# Antibody Substitutions Against a Gimesia Helix-Turn-Helix Protein

The target is a helix-turn-helix domain protein from Gimesia. The site is mostly helical and mixes aromatic and aliphatic side chains with positively charged ones.

Target sequence: MTKSTGQIEPQTLYSLEEFKQVSGMGNWALRQARKAGLKMLKVGNRKFVKGQAFINFLDSQNANNPQA

Starting antibody Fv: VH: EVQLVESGGGLVKPGGSLKLSCAASGFTFSSYDMSWVRQSPEKRLEWVAEVDGGSGTTYYPDTLTGRFTISRDNAKNTLYLEMTSLRSEDTAMYYCASETLSRSYWGQGTLVTVSA VL: DIVMTQSPSSLAVSVGEKVTMSCRSSQSLYFKGWKKFFLAWFQQKPGQSPKMLIYWGSTRASGVPDRFTGSGSGTDFTLTISSVQAEDLAVYYCKQYFDGYTFGGGTKLEIK

A model of the two together, with the target as the first chain:
């Protein structure tokens, strides 16, 4: 495997570019994720995603099934 | 209750201009992204523009020529679409919409007819 | 642009029958690890604006009856109505939100 697209490390603080590569998301998809609750950190002029924040986001999207 | 009420449609000649408005109520307008979607006489749906609630950043499909400008006035709870250099293919019902992943609110639309 | 192709363009069924309709995208609407598709289904009844039925490919919007089911894979999506009711007379549209927004051409459902 040339990239680890299924391996989000909870403790890692990903730059936005690193996160796009490990997640496979483009800019538009990240915008949709942010609208749906994905938390981002801004440090200076740069944006980051903590791996745990992405894991928490995925859990919240699974909990939003219609039977809830 | 959430209400979205479009206005400003009408009959206009090719090359003309119109500015559409959408009055919003029943929710915190500034917290939601807003969009315009049009429906042709053939019932095709086409996304036209979107504007972020917080940042005011605007988004347009790659296929539009830049003749349309979306804007919002959060103090007036109003969304706008400015259309210039109108063509016959712009004839459509124009809907104002606010969508989250779990909720979708659309107005009743305002008709724009572009005809010589 | 991602092209969305719906089929059939129209169909007619009797009340109580099962209906399936298809939506195909020109590229995958799926991210590995999300287990969600960036696809929604809309219902537009005569004289009304569109109303969302399904999002994330298979999740029903609030208040949508469970006779409506969305399913599919990365490019091929299906809306199923398990037992059609008279009030289901509408045009049904799929929408992708993977990159921009693109709607399919619609499937008109008529009741015999």
């Amino acid at each position: 495997m040339t990239k680890s697209t299924g391996q989000i490390e909870p403790q890692t603080l990903y730059s936005l570019e690193e996160f796009k590569q490990v997640s496979g998301m483009g800019n538009w998809a990240l915008r949709q994720a942010r609208k749906a609750g994905l938390k981002m950190l801004k440090v200076g002029n740069r944006k980051f995603v903590k791996g745990q924040a992405f894991i928490n986001f995925l859990d919240s999207q699974n909990a939003n099934n219609p039977q809830a | 209750e959430v209400q979205l009420v479009e206005s400003g449609g009408g009959l206009v000649k090719p090359g003309g201009s119109l500015k559409l408005s959408c009055a919003a109520s029943g929710f915190t307008f500034s917290s939601y992204d807003m969009s315009w979607v049009r429906q042709s006489p053939e019932k095709r749906l086409e996304w036209v523009a979107e504007v972020d609630g917080g940042s005011g950043t605007t988004y347009y499909p790659d296929t539009l020529t830049g003749r349309f400008t979306i804007s919002r006035d959060n103090a007036k709870n109003t969304l706008y679409l400015e259309m210039t250099s109108l063509r016959s293919e712009d004839t459509a019902m124009y809907y104002c919409a606010s969508e989250t992943l779990s909720r979708s609110y659309w107005g009743q639309g305002t008709l724009v007819t572009v005809s010589a | 642009d991602i092209v969305m192709t719906q089929s059939p363009s129209s169909l007619a069924v009797s009340v109580g029958e099962k209906v399936t309709m298809s939506c195909r995208s020109s590229q995958s609407l799926y991210f590995k690890g999300w287990k969600k598709f960036f696809l929604a289904w809309f219902q537009q009844k005569p004289g009304q604006s569109p109303k969302m039925l399904i999002y994330w490919g298979s999740t029903r919007a609030s208040g949508v009856p469970d006779r409506f089911t969305g399913s599919g894979s990365g490019t091929d999506f299906t809306l199923t109505i398990s037992s059609v009711q008279a009030e289901d007379l509408a045009v049904y549209y799929c929408k992708q939100y993977f990159d921009g927004y693109t709607f399919g051409g619609g499937t008109k459902l008529e009741i015999k």

Nothing here is measured in a laboratory: every structure and outcome is computed. Heavy- and light-chain residues carry H: and L:, while target residues have no prefix. Numbering is sequential along each chain. Each mutant is built on, and compared with, the best design so far.

## CDR-L3 and the surrounding loops

Q: L:Asp99 grazes Trp28, and L:Gly100 hydrogen-bonds to it through the backbone. L:Tyr101 packs against Trp28 and Gln32 and hydrogen-bonds to Gln32 and Lys35. What does L:D99N/L:G100R/L:Y101H do?

A: It is predicted to impair binding. No reliable pose emerges, and this mutant alone cannot separate the three effects.

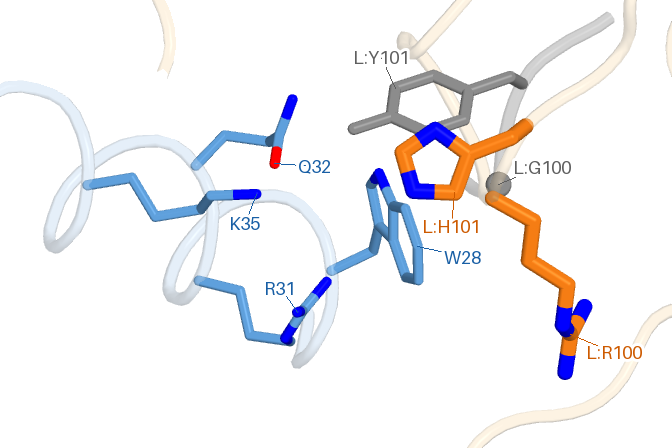
L:Y101H and L:G100R near Trp28, Arg31, Gln32 and Lys35, with old side chains gray, new ones orange and target residues blue. Here and below, any dashes link polar atoms that lie close in one sampled model; the text goes by what most predictions agree on, which may be fewer bonds.

Q: What if L:Y101H alone replaces that tyrosine beside Trp28, Gln32 and Lys35?

A: Predicted affinity is lower, and the pose is uncertain. The smaller histidine probably cannot supply both tyrosine's packing and the reach of its hydroxyl.

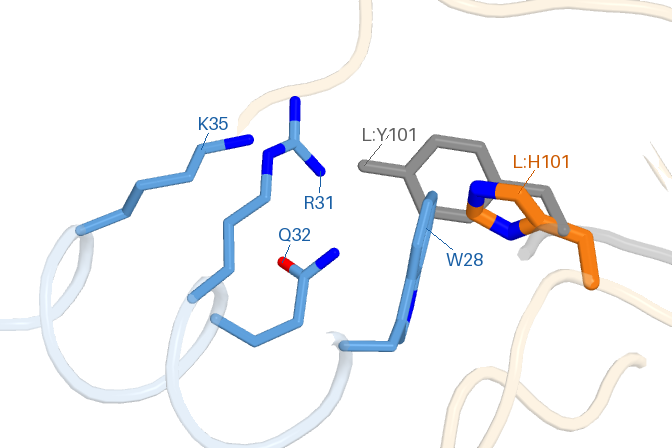
L:Y101H near Trp28, Arg31, Gln32 and Lys35.

Q: H:Leu101 rests on Ala36, and L:Phe38 on Ala29 and Gln32. How does H:L101M/L:F38N fare?

A: The pair is predicted to impair binding and yields no dependable pose. Trading an aromatic ring for a small polar group may cost packing, though neither substitution is isolated.

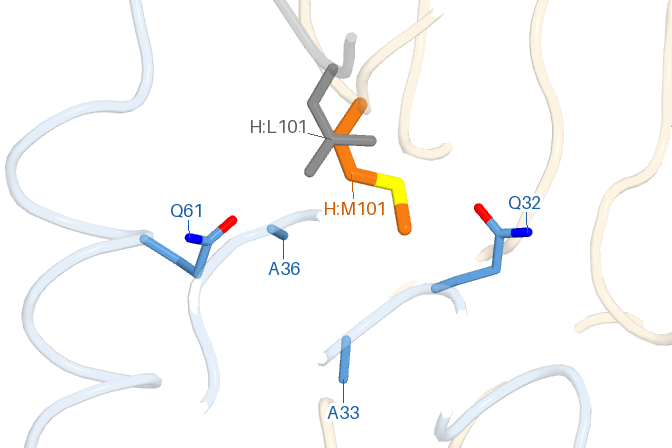
H:L101M near Gln32, Ala33, Ala36 and Gln61.

Q: L:Thr59 packs against Asn65. What follows from L:T59I?

A: Predicted affinity is about the same, so the starting design stays. Isoleucine only brushes Gln61 and Asn64, suggesting that this peripheral position contributes little.

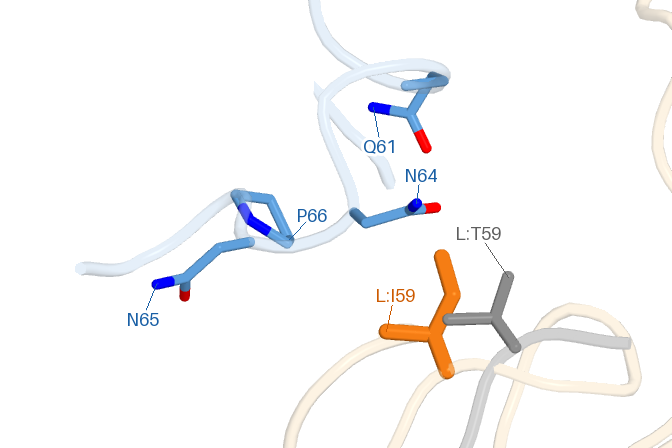
L:T59I near Gln61, Asn64, Asn65 and Pro66.

Q: L:Gly100 makes a backbone hydrogen bond to Trp28. What is the effect of L:G100S?

A: Predicted binding hardly changes, and the substitution is not kept. Serine preserves the bond, which needs no side chain. H:Tyr59 loses its hydrogen bond to Arg31, apparently at little cost.

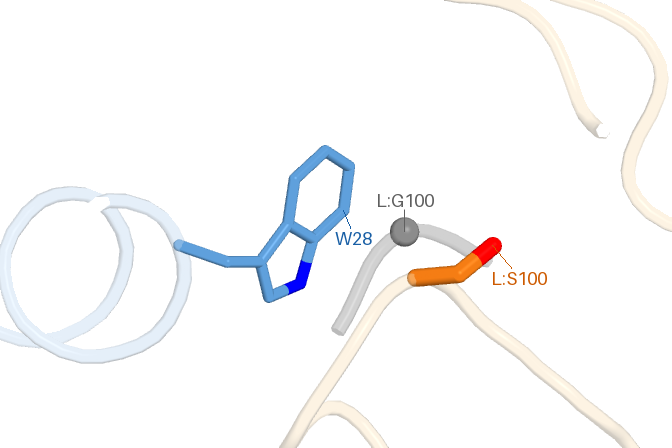
L:G100S beside Trp28.

## CDR-H2 and the patch around Trp28

Q: H:Glu50 forms salt bridges with Arg31 and Lys35, while L:Trp56 hydrogen-bonds to Gln61. What does H:E50Y/L:W56L do?

A: Predicted affinity is far lower, with no trustworthy pose. Tyrosine lacks the negative charge and leucine's side chain cannot hydrogen-bond, so either loss could contribute.

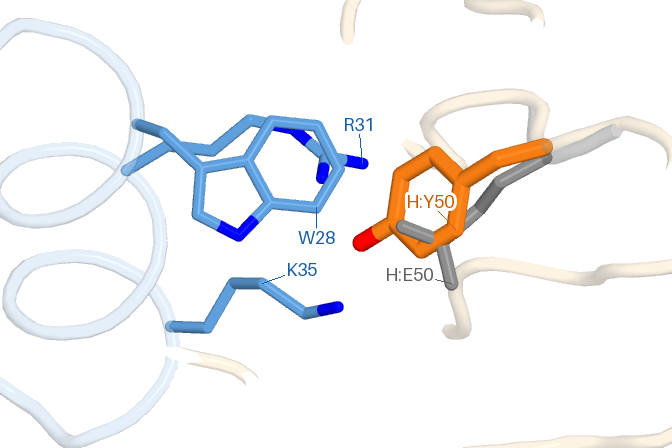
H:E50Y near Trp28, Arg31 and Lys35, with the mutant overlaid on the earlier design's pose.

Q: H:E50I/L:D99S replaces the same bridging glutamate and the aspartate that grazes Trp28. What happens?

A: This is predicted to impair binding, and the pose is unresolved. Both Glu50 mutants remove an acid facing Arg31 and Lys35, a plausible shared cause, although each carries a second substitution.

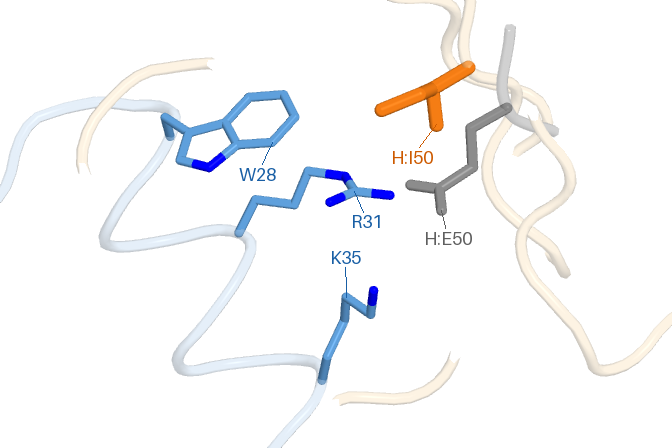
H:E50I near Trp28, Arg31 and Lys35.

Q: L:Phe31 packs against Gly24, Met25 and Ala29, and L:Phe98 lightly touches Trp28 and Ala29. How does L:F31L/L:F98I compare?

A: Predicted affinity stays level, and neither substitution is kept. L:Leu31 packs only on Met25, while L:Ile98 retains the light contacts. Aliphatic side chains seem adequate here in this design.

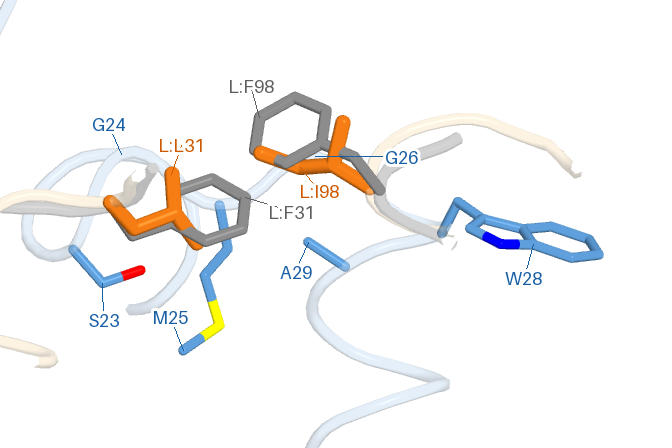
L:F31L and L:F98I near Gly24, Met25, Trp28 and Ala29.

Q: H:Tyr59 lies against Trp28 and Arg31 and hydrogen-bonds to the arginine. What comes of H:Y59A?

A: Predicted affinity falls, and no pose is assigned with confidence. Since the hydrogen bond vanishes with little effect in L:G100S, the ring's packing is probably the greater loss.

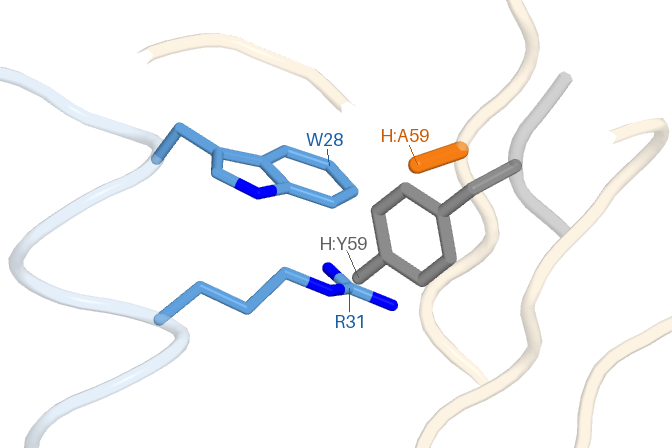
H:Y59A near Trp28 and Arg31.

## CDR-L1 and the third loops

Q: L:Tyr30 has no steady contact with the target. What does L:Y30P do?

A: It is predicted to improve binding greatly and becomes the best design so far. Proline makes no steady contact either, but L:Phe31 gains packing on Leu58, L:Phe38 on Met25 and L:Trp56 on Phe57. L:Trp34 leaves Phe54 and Phe57, and L:Tyr101 loses its bond to Lys35. Proline's restricted backbone may hold CDR-L1 in a shape that fits the hydrophobic surface better.

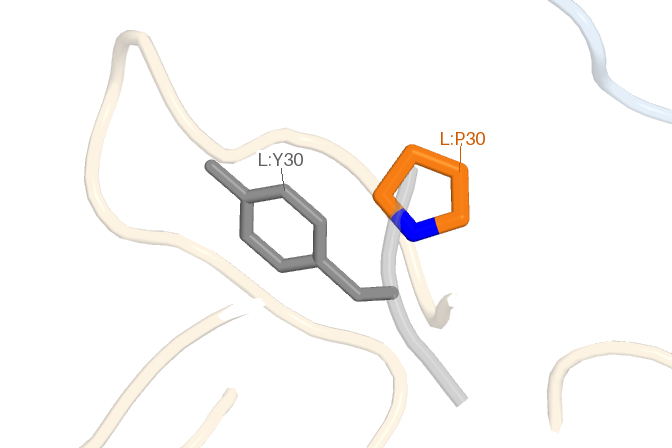
L:Y30P, with no target residue close enough to be drawn.

Q: L:Lys36 now packs against Gln61 and Asn62. L:Phe98 packs on Met25 and Ala29, with a backbone-to-backbone hydrogen bond to Ala29. What about L:K36G/L:F98L?

A: Predicted affinity is lower. Glycine only skims Asn62, and leucine keeps the backbone bond without the packing. L:Phe31 gains Ser23 but loses Met25 and Leu58. Thinner packing may explain the drop, with neither substitution singled out.

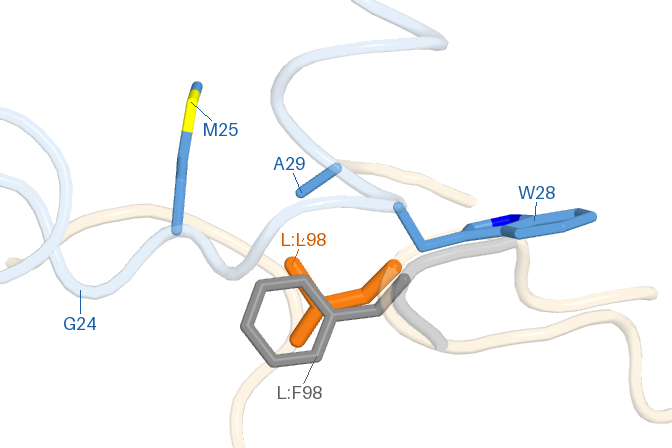
L:F98L near Gly24, Met25, Trp28 and Ala29.

Q: H:Thr58 and L:Gly33 make no steady target contact, and H:Glu99 just reaches Lys35. How does H:T58A/H:E99L/L:G33K fare?

A: The trio is predicted to improve binding, and all three are carried forward. The pose shifts, and of the new residues only L:Lys33 makes steady contact, on Gly6. H:Asp52 takes over the Lys35 salt bridge from H:Glu50. L:Phe31 gains Ser23 and L:Trp34 regains Phe54, while L:Phe38 and L:Tyr97 stop packing on Gln32. The benefit may come from this overall repositioning.

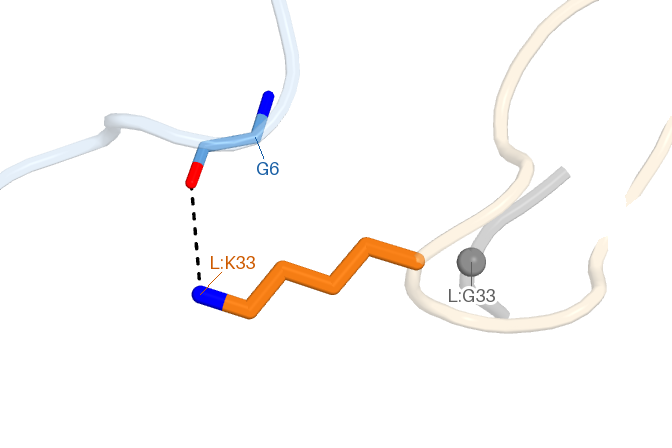
L:G33K beside Gly6.

Q: H:Leu101 rests on Ala36. L:Phe98 packs on Gly24, Met25 and Ala29 and retains its backbone bond to Ala29. What does H:L101M/L:F98L do?

A: Predicted affinity is higher, so both join the best design so far. Methionine spreads across Gln32, Ala33 and Ala36, and H:Glu50 gains packing on Trp28, while L:Leu98 makes only glancing contacts. Methionine's flexible reach may suit this alanine-rich helix face, but the gain belongs to the pair. Each appears above in a mutant with lower predicted affinity, so partners and background evidently matter.

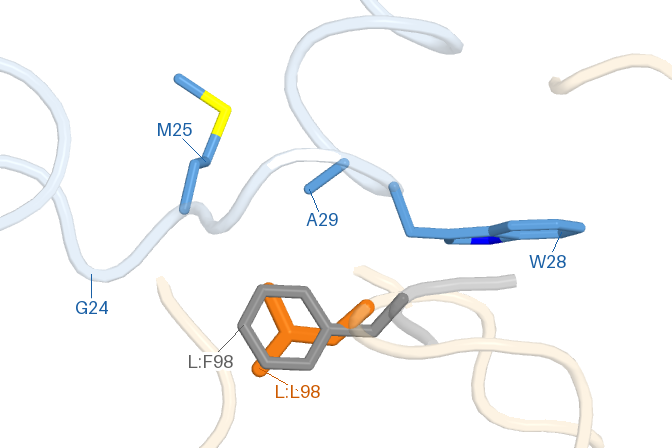
L:F98L near Gly24, Met25, Trp28 and Ala29.

## The helix from Phe54 to Asn62, and CDR-L3

Q: L:Lys36 packs on Leu58 and hydrogen-bonds to Asn62. What follows from L:K36P?

A: It is predicted to impair binding severely. Proline makes no steady contact, and L:Trp34 loses Phe54. The substitution removes a long side chain with a polar tip and may also bend the loop unfavorably.

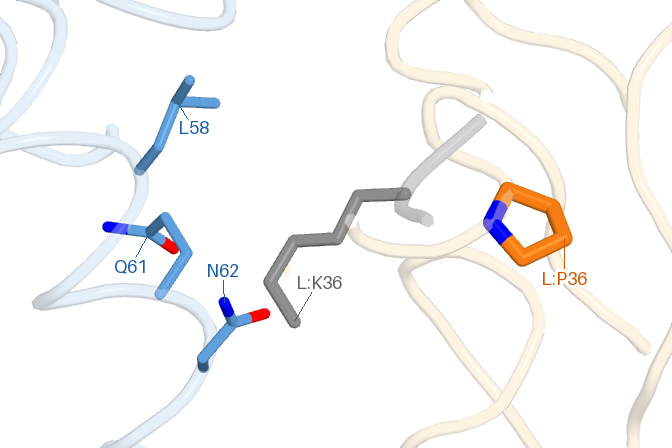
L:K36P near Leu58, Gln61 and Asn62.

Q: L:Trp56 covers Phe57, Leu58 and Gln61, hydrogen-bonding to the glutamine, while L:Asp99 grazes Trp28. How does L:W56L/L:D99Y compare?

A: Predicted affinity drops. Leucine packs only on Gln61 and tyrosine still just grazes Trp28, although H:Met101 gains Phe57. Losing the broad indole ring is the likelier cause, but it is not isolated.

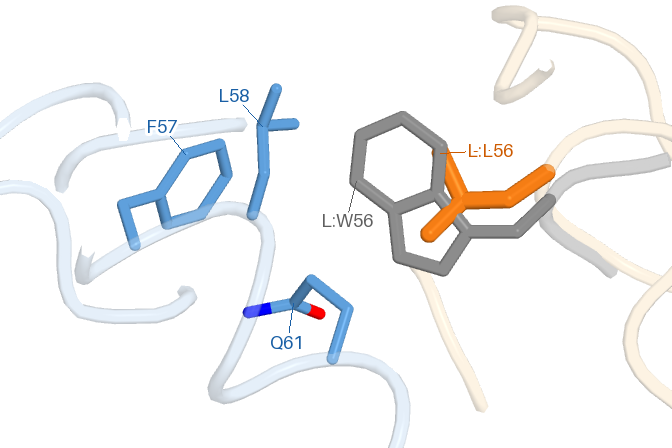
L:W56L near Phe57, Leu58 and Gln61.

Q: What does L:D99N alone do to the position that grazes Trp28?

A: It leaves predicted binding essentially unchanged and is not kept. Asparagine makes the same faint contact, so the negative charge seems dispensable.

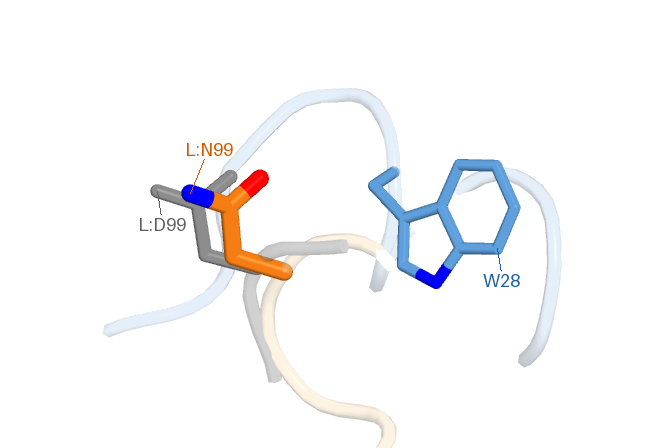
L:D99N beside Trp28.

Q: H:Met101 spans Gln32, Ala33 and Ala36, L:Lys36 engages Leu58 and Asn62, and L:Leu98 brushes Gly24, Met25, Trp28 and Ala29. What does H:M101L/L:K36Y/L:L98A do?

A: Predicted affinity is much lower. H:Leu101 packs only on Ala36, H:Glu50 stops packing on Trp28, and L:Phe31 leaves Ser23. Yet L:Tyr36 packs on Leu58, Gln61 and Asn62 and hydrogen-bonds to Asn62, L:Ala98 forms a backbone bond with Ala29, and further hydrogen bonds appear at Gly6 and Asn65. The contacts do not explain so large a drop.

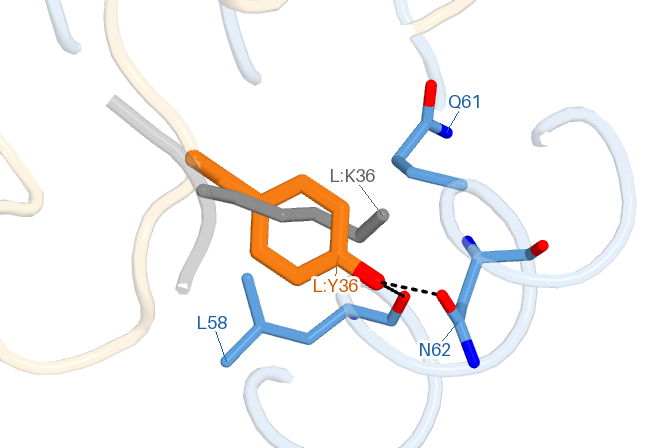
L:K36Y near Leu58, Gln61 and Asn62.

## The interface as a whole

The best design overall carries H:T58A/H:E99L/H:L101M/L:Y30P/L:G33K/L:F98L. Its predicted affinity is far higher than the starting design's, and its interface is modelled with confidence.

Final sequence: VH: EVQLVESGGGLVKPGGSLKLSCAASGFTFSSYDMSWVRQSPEKRLEWVAEVDGGSGTAYYPDTLTGRFTISRDNAKNTLYLEMTSLRSEDTAMYYCASLTMSRSYWGQGTLVTVSA VL: DIVMTQSPSSLAVSVGEKVTMSCRSSQSLPFKKWKKFFLAWFQQKPGQSPKMLIYWGSTRASGVPDRFTGSGSGTDFTLTISSVQAEDLAVYYCKQYLDGYTFGGGTKLEIK

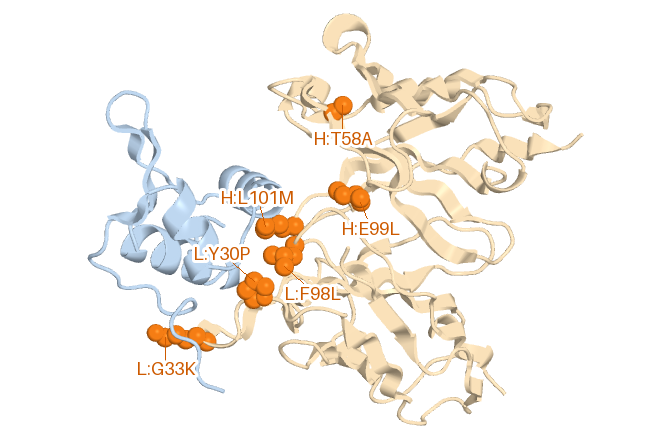
The final complex, with the target pale blue, the binder pale orange and side chains that differ from the start as orange spheres.

The predictions favor acids at H:Asp33, H:Glu50 and H:Asp52, facing Arg31 and Lys35. Around Trp28 they favor aromatic packing from H:Trp47, H:Tyr59 and L:Tyr101, with backbone hydrogen bonds from L:Tyr97 and L:Gly100. H:Met101, adopted together with L:Leu98, offers a flexible hydrophobic chain to Gln32, Ala33 and Ala36.

The hydrophobic surface formed by Met25, Phe54, Phe57 and Leu58 appears to want large nonpolar partners, supplied by L:Phe31, L:Trp34, L:Phe38 and L:Trp56. L:Pro30 seems to help position them, while L:Lys36 reaches over Leu58 to Asn62. L:Thr59, L:Asp99 and L:Gly100 tolerate the modest single substitutions tried.

The clearest things to avoid, by these predictions, are histidine at L:Tyr101, alanine at H:Tyr59 and proline at L:Lys36. Replacing H:Glu50, L:Phe38 or L:Trp56 also looks unfavorable, though that evidence comes only from combined substitutions.